# Exploring a minibinder against Spt5

A tyrosine on one of the target's helices meets both a strand and a loop of our starting binder. Nearby, the two proteins pair strands through backbone hydrogen bonds, while a binder helix lies across a hydrophobic patch. The target is transcription elongation factor Spt5 from the TACK group of archaea, and the binder has 72 residues. All structures and binding effects here are computed, not observed.

Target sequence: MESQFFVVRTTGGQEENVAEFIYKNAIFNKKEIYSILHVPSQKGYLVIEAKNGQDVREAIAGVKHVKELVPGLLKLGDFDKLLIKKPAIAEFTIGEVVDIVMGPFKGMKAKITKIDLTKMEVTVMLLDAPYPLTLTVDASYLKPSKKG

Starting binder: QPPRKRSIFFAALRRYRRERRREGIDVRFEIERREEEGGVYYRLLGYEEGEKFATHYFFSEEAAEEEAAELQ

Backbone model:
């Protein structure tokens, strides 16, 4: 397993500029960055294919508009979820109220508190529970509550 | 060409195109060669029904030639 996949958070709207600077840094400093993917529906994020995290950290060092290297690795299967499920997770924002449509909490409403693009998961806080209860589920468990 | 110049993102993007086409949704790819002061790189641009959904940056001319031959 020679390739690893990393998520870099950027300033929204600067993703392609950041990708080009990362490429230039990788070439100049001979870092093993194999490719970079920008998915426009995932504003403020890039996926980087590289040999290891150290090469990524060095390739992004000093690049304007890079905000962080997201902890953890994106597995290829998780990338397929990102690409295939793009419409569903792209419809969600932090603070949005959603309906739970699968699992033991089906039928309840919840507020989104976190979106994890590395694992393709959404963390929500139940609004209908008698105490603060959070859970992390696949985006397919959720349906927007917004009117069309 | 060094080993592993070919990103596995190519396979994932082609798989995405096949799946969307089975649903009747048009997906097409274009390849751009970009030459800059620091060297040459390539972009694979993916469009779904005319809207760009992916930009894949890669560095191998051989991979670009192979993908161009396989794209429609």
């Amino acid at each position: 397993m020679e390739s690893q996949f990393f998520v870099v958070r950027t300033t929204g709207g600067q993703e392609e500029n950041v990708a080009e600077f990362i490429y230039k840094n990788a070439i100049f400093n001979k870092k093993e960055i194999y490719s970079i993917l920008h998915v426009p529906s995932q504003k403020g994020y890039l996926v980087i294919e590289a040999k290891n995290g150290q090469d990524v950290r060095e390739a992004i060092a000093g690049v304007k508009h890079v905000k962080e290297l997201v902890p953890g690795l994106l597995k290829l299967g998780d990338f397929d979820k990102l690409l295939i499920k793009k419409p569903a997770i792209a419809e969600f924002t932090i603070g949005e109220v959603v309906d739970i449509v699968m699992g033991p909490f089906k039928g309840m409403k919840a507020k989104i508190t976190k979106i994890d693009l590395t694992k393709m998961e959404v963390t929500v806080m139940l609004l209908d529970a008698p105490y603060p209860l959070t859970l992390t589920v696949d985006a397919s468990y959720l349906k927007p509550s917004k009117k069309g | 060409q060094p080993p592993r110049k070919r990103s596995i993102f190519f396979a994932a993007l082609r798989r995405y195109r096949r799946e969307r086409r089975r649903e009747g949704i048009d997906v097409r790819f274009e390849i751009e060669r970009r030459e800059e002061e620091g060297g040459v790189y390539y972009r694979l641009l993916g469009y779904e029904e005319g809207e760009k959904f992916a930009t894949h940056y890669f560095f191998s001319e051989e991979a670009a030639e192979e993908e161009a031959a396989e794209l429609q």

Each mutant is built from, and compared with, the best design so far, called the baseline. Mutations are always in the binder, and target residues are marked as such.

## G38→N

The binder's G38 sits in a loop and grazes target I27. Is G38→N expected to keep, gain or lose binding?

It is likely to keep it. Asparagine grazes I27 too, so this position seems peripheral. A salt bridge appears between binder E51 and target K85 without a clear benefit, and the baseline stays.

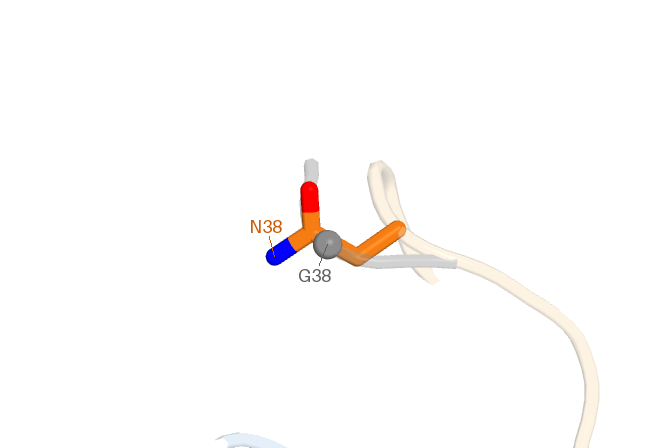
G38→N, with the old side chain gray and the new one orange; target residues, blue in these close-ups, are too distant to be drawn here. Here and below, any dashes link polar atoms that lie close in one sampled model; a bond that most other predictions lack is treated as absent in the text.

## F53→R

F53, on the binder's third strand, rests against target L83. Does F53→R lose or gain predicted affinity?

It loses a great deal, and the complex can no longer be modelled with confidence. Arginine probably makes a poor partner for leucine, especially with target K85 and K86 nearby. Phenylalanine stays.

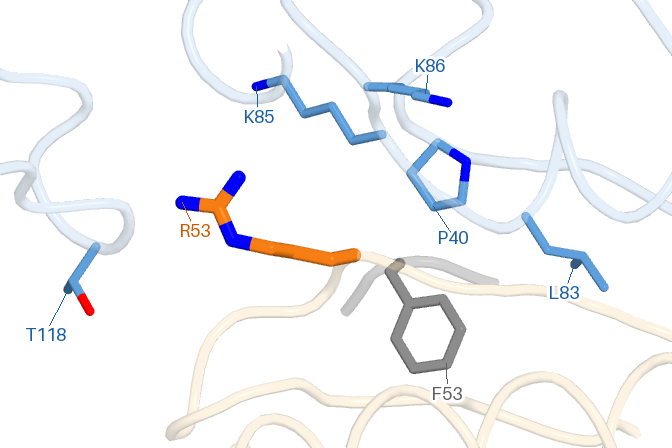
F53→R beside target P40, L83, K85 and K86.

## R34→I and R43→Y

On the binder's first strand, R34 brushes target E20. On its second, R43 forms a salt bridge with target E16. Do R34→I and R43→Y strengthen or weaken the modelled complex?

They weaken it sharply, leaving no reliable binding arrangement. Removing two positive charges opposite acidic residues may be the cause, but we cannot divide the blame. Neither is kept.

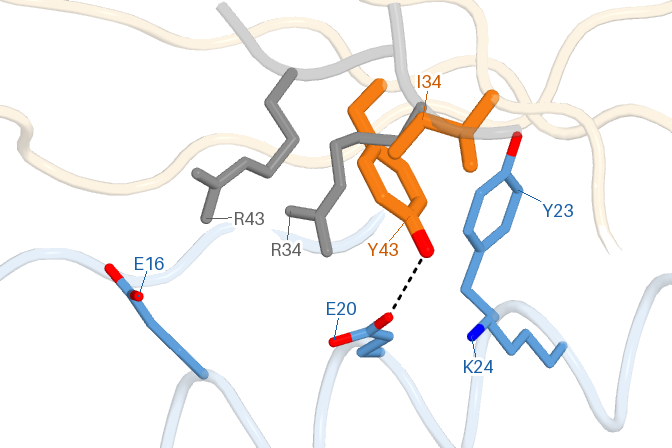
R34→I and R43→Y with target E16, E20, Y23 and K24.

## F9→L

F9, on the binder's first helix, nestles among target F5, L37, V47 and F79. Will F9→L let the binder engage more strongly?

Yes, more strongly, by prediction. Leucine gives up V47 but keeps the other partners. A smaller hydrophobic side chain may settle into this patch more comfortably. This mutant becomes the baseline.

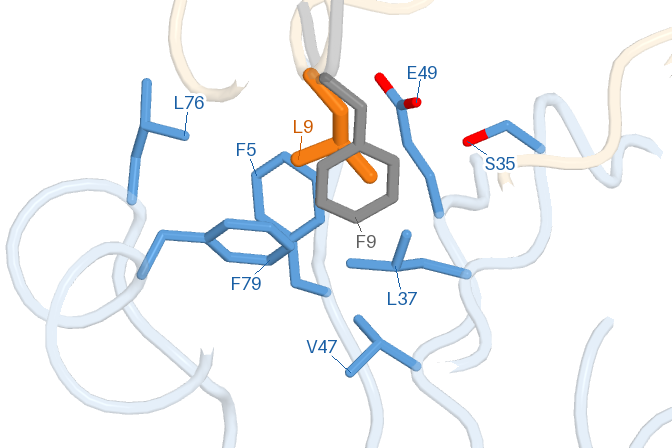
F9→L among target F5, L37, V47 and F79.

## H56→L

H56, on the binder's third strand, lies against target S35 and hydrogen-bonds to it. Is H56→L bad news for binding?

No, good news: predicted binding rises. Leucine cannot make that hydrogen bond, but it touches both S35 and target L37. Covering L37, which binder L9 also meets, plausibly outweighs the lost bond. L56 joins the baseline.

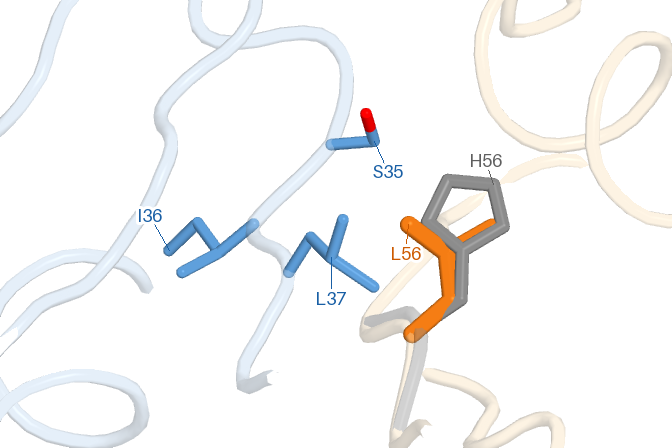
H56→L opposite target S35, I36 and L37.

## L9→E, E36→L and L56→I

Binder L9 now touches target F5, L37, E49 and F79. E36, on the binder's first strand, forms a salt bridge with target K24, and L56 covers target S35 and L37. Should we expect L9→E, E36→L and L56→I to keep, gain or lose binding?

A heavy loss is likely. Glutamate at 9 hydrogen-bonds to S35 but brings negative charge close to E49. Leucine at 36 touches K24 without the salt bridge, and isoleucine at 56 keeps only L37. Any of these could contribute, and all are dropped.

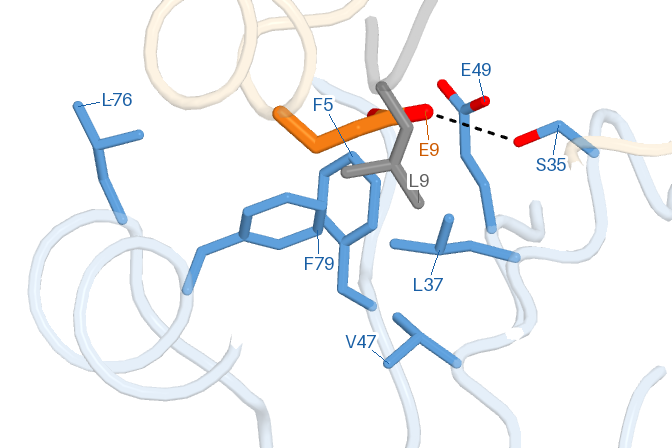
L9→E near target F5, S35, L37, E49 and F79.

## L9→R and E51→V

Binder L9 occupies the hydrophobic patch beside target E49, while E51, on the third strand, has no lasting contact in this baseline. Do L9→R and E51→V lose or gain affinity?

They lose predicted affinity. Arginine forms a salt bridge with E49 and a hydrogen bond with target S35, while valine finds no partner. However, binder S7 and I8 lose their hydrogen bonds to E49, and S7 also lets go of S35. Fitting a long, charged side chain here may disturb its neighbors, though valine could share the blame. The baseline stays.

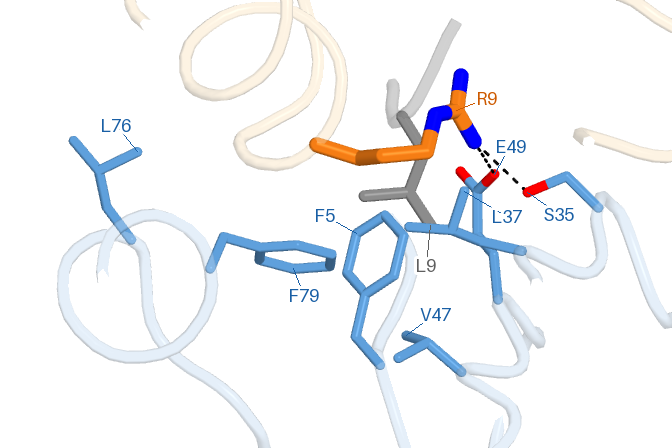
L9→R near target F5, S35, L37, E49 and F79.

## E48→Q

E48, on the binder's second strand, makes no persistent target contact. Does E48→Q strengthen or weaken the complex?

It does neither in the model. Glutamine also stays clear of the target, so this charge seems to matter little. Elsewhere, binder E36 loses its bridge to target K24 at no evident cost. The mutation is not kept.

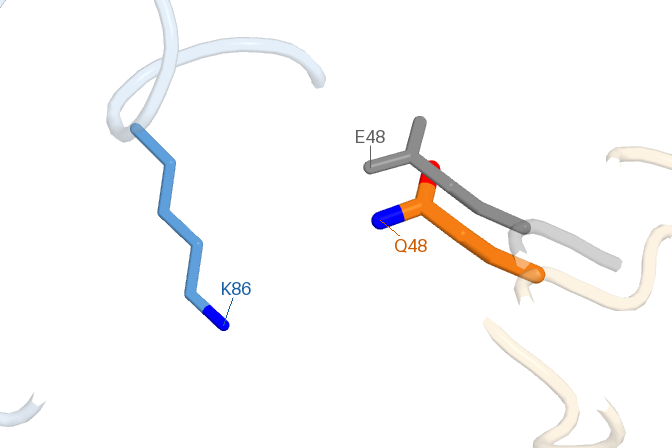
E48→Q with target K86.

## A12→E and A63→E

A12, on the binder's first helix, touches target F79. A63, on its second, has no regular partner. Will A12→E and A63→E let the binder engage more strongly?

Yes, it is predicted to engage more strongly. Glutamate at 12 reaches target L76 as well as F79, while position 63 remains uninvolved. The longer side chain may add useful packing, but it also approaches the like-charged target D80, so the contacts explain the gain only partly. Both mutations enter the baseline, with the credit unassigned.

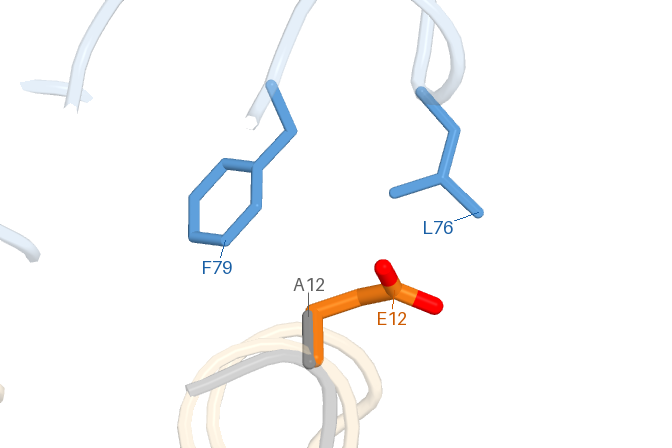
A12→E against target L76 and F79.

## G38→N on the updated baseline

The binder's loop residue G38 still only skims target I27. Is G38→N bad news in this setting?

No, the predicted effect is neutral. Asparagine again makes just a glancing contact with I27, consistent with a tolerant position. Glycine stays.

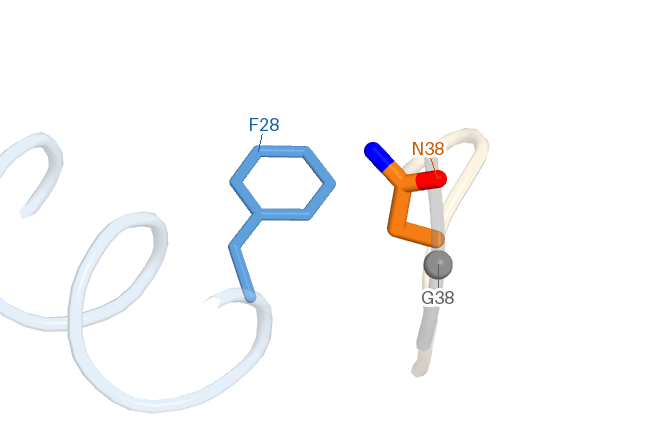
G38→N with target F28.

## R4→Y, F58→I and E61→K

Binder R4, in the opening loop, and E61, on the second helix, lack stable contacts. F58, on the third strand, lightly touches target Y34 and S35. Are R4→Y, F58→I and E61→K expected to keep, gain or lose binding?

They are likely to gain it. Tyrosine brushes target A26, I27, K31 and I33, and lysine has no partner. The backbone at 58 now hydrogen-bonds to target Y23, which loses its bond to binder V40. Binder Q1 also meets target K30, and binder Y41 meets target K24. This edge of the interface may be better seated, though no single mutation can claim the gain. All three are carried forward.

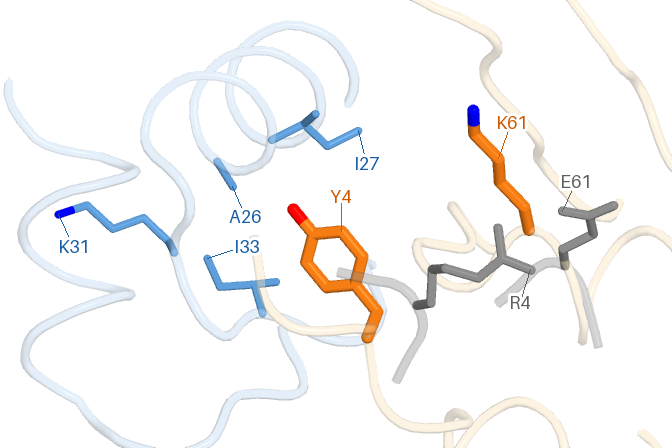
R4→Y and E61→K, with target A26, I27, K31 and I33.

## Y4→D, K5→E and F53→M

Binder Y4 skims the target around I27, its loop neighbor K5 leans on target Y34, and F53 touches target L83. Do Y4→D, K5→E and F53→M lose or gain affinity?

Neither gain nor loss is predicted. Aspartate grazes target M1 and Y34, glutamate loosens its contact with Y34, and methionine still rests on L83. The loop seems adaptable, and methionine appears to supply the hydrophobic reach of phenylalanine. The baseline is unchanged.

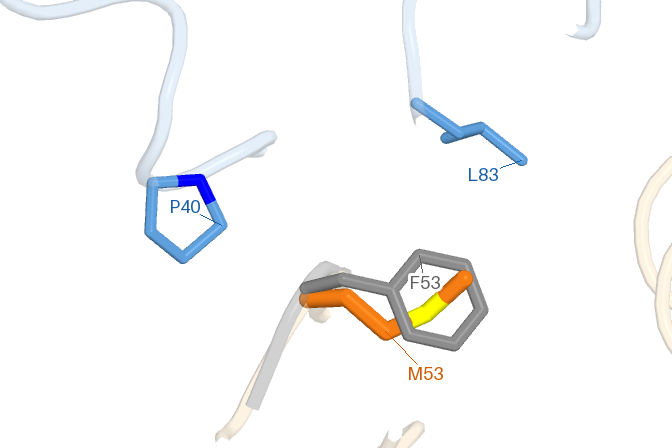
F53→M beside target P40 and L83.

## L9→S, K52→R and F53→V

Binder L9 sits among target F5, L37, E49 and F79. On the third strand, K52 forms a salt bridge with target E16, and F53 meets target L83. Do L9→S, K52→R and F53→V strengthen or weaken the complex?

They weaken the modelled complex. Serine hydrogen-bonds to target S35 and E49 but abandons F5 and L37. Arginine preserves the salt bridge, while valine falls short of L83 and only grazes target V39 and P40. Lost hydrophobic contact at 9, 53 or both is the likeliest reason. None is kept.

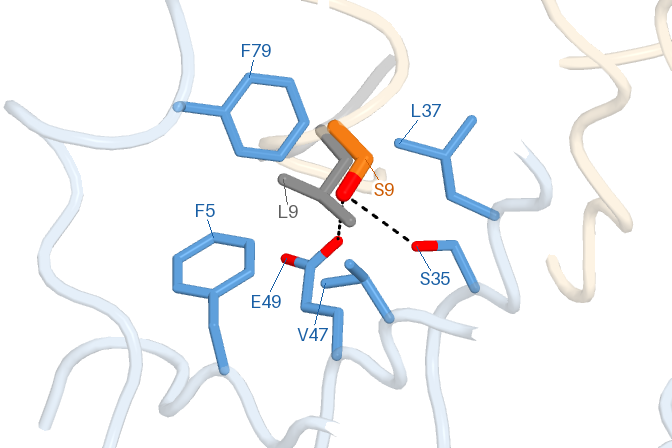
L9→S near target F5, S35, L37, E49 and F79.

## P2→L and I58→F

P2, in the binder's opening loop, has no settled contact, and the backbone of binder I58 hydrogen-bonds to target Y23. Will P2→L and I58→F let the binder engage more strongly?

No, the prediction is weaker engagement. Leucine finds target Y23, A26 and I27, but position 58 loses its hydrogen bond and returns to brushing target Y34 and S35. The contacts of binder Q1 and Y41 with target K30 and K24 also vanish. This hints that isoleucine suits 58, although leucine could be crowding the area around Y23. Both are dropped.

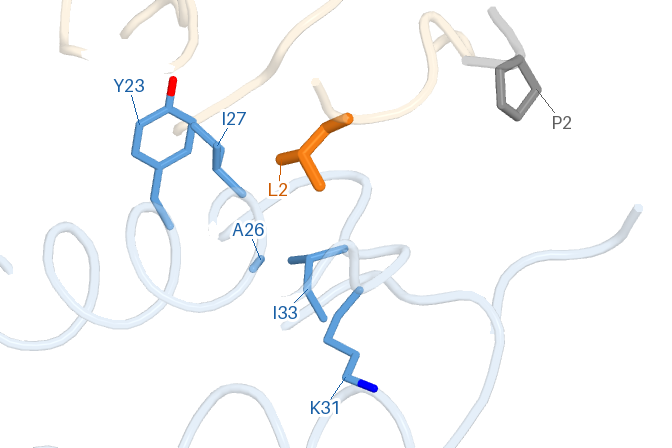
P2→L, with the old binder laid onto the new pose, near target Y23, A26, I27, K31 and I33.

## R43→Y

Binder R43 still forms its salt bridge with target E16. Is R43→Y alone bad news for binding?

No, it is computed to be neutral. Tyrosine lies against target E20 and Y23 and hydrogen-bonds to E20, perhaps offsetting the lost bridge and binder T55's lost contact with E16. The earlier collapse may therefore owe more to R34→I or to the combination, although the baseline has since changed. Arginine stays.

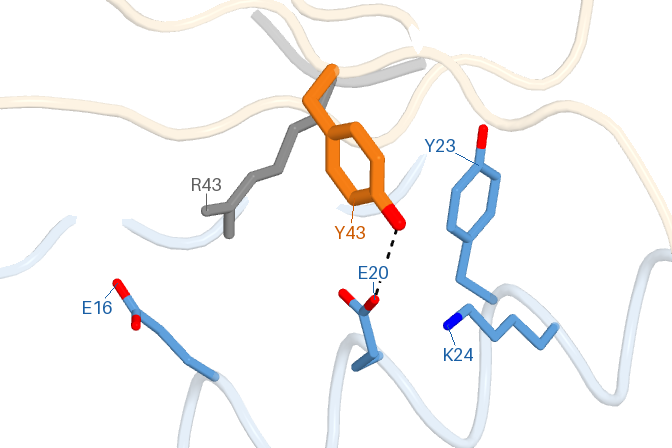
R43→Y with target E16, E20, Y23 and K24.

## L56→I

Binder L56 spans target S35 and L37. Is L56→I alone expected to keep, gain or lose binding?

It is likely to lose a great deal. Isoleucine keeps L37 but leaves S35, binder S7 loses its hydrogen bond to S35, and binder L9 loses its backbone bond to target E49. Unlike histidine and leucine, isoleucine branches right next to the backbone, which may spoil the fit. This mutation could account for much of the loss in the earlier triple mutant that contained it. Leucine stays.

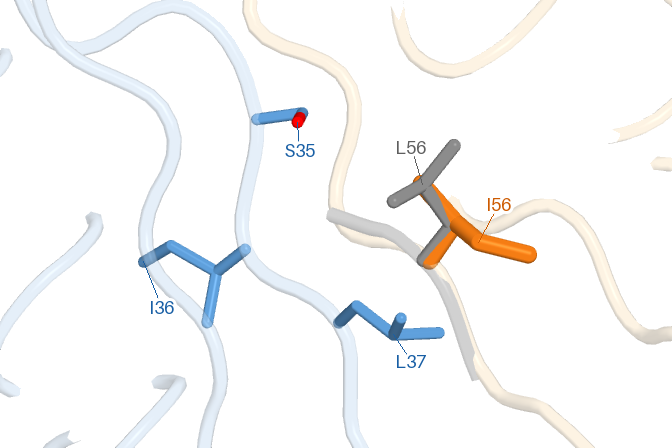
L56→I opposite target S35, I36 and L37.

## What Spt5 wants from a binder

The best design carries R4→Y, F9→L, A12→E, H56→L, F58→I, E61→K and A63→E. It is predicted to bind far better than the starting binder, with a confidently modelled interface.

Final binder: QPPYKRSILFAELRRYRRERRREGIDVRFEIERREEEGGVYYRLLGYEEGEKFATLYIFSKEEAEEEAAELQ

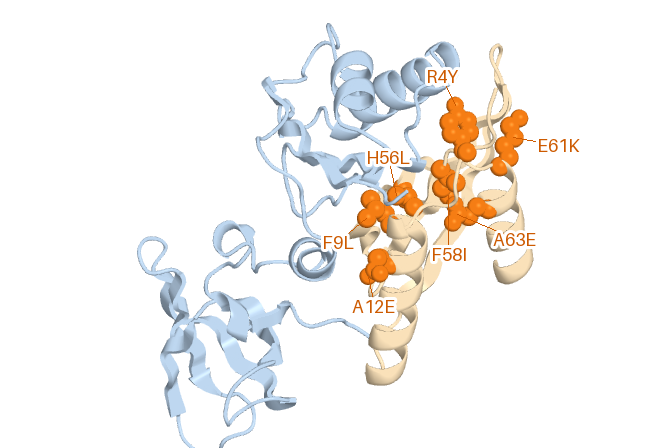
The final complex, with the target pale blue, the binder pale orange and the side chains that differ from the start as orange spheres.

The predictions favor a paired strand flanked by well-fitted hydrophobic side chains. Binder T55 and Y57 make the backbone hydrogen bonds to target H38 and I36. Between them, position 56 prefers leucine, covering target S35 and L37. Position 9 also prefers leucine, against target F5, L37 and F79. Position 53 appears to need a long hydrophobic side chain, phenylalanine or methionine, to reach target L83.

Binder Y41, Y57 and F59 surround target Y23, while R34, K52 and E36 pair with target E20, E16 and K24, although these binder residues were never tested singly. Glutamate at 12 and isoleucine at 58 are favored only as parts of combined changes. Positions 38 and 48 look tolerant, and 43 accepts arginine or tyrosine.

The predictions argue most clearly against isoleucine at 56 and arginine at 53. They also discourage charged or small polar residues at 9: every mutant carrying one fares worse, always alongside other mutations, despite the new hydrogen bonds or salt bridge it makes there.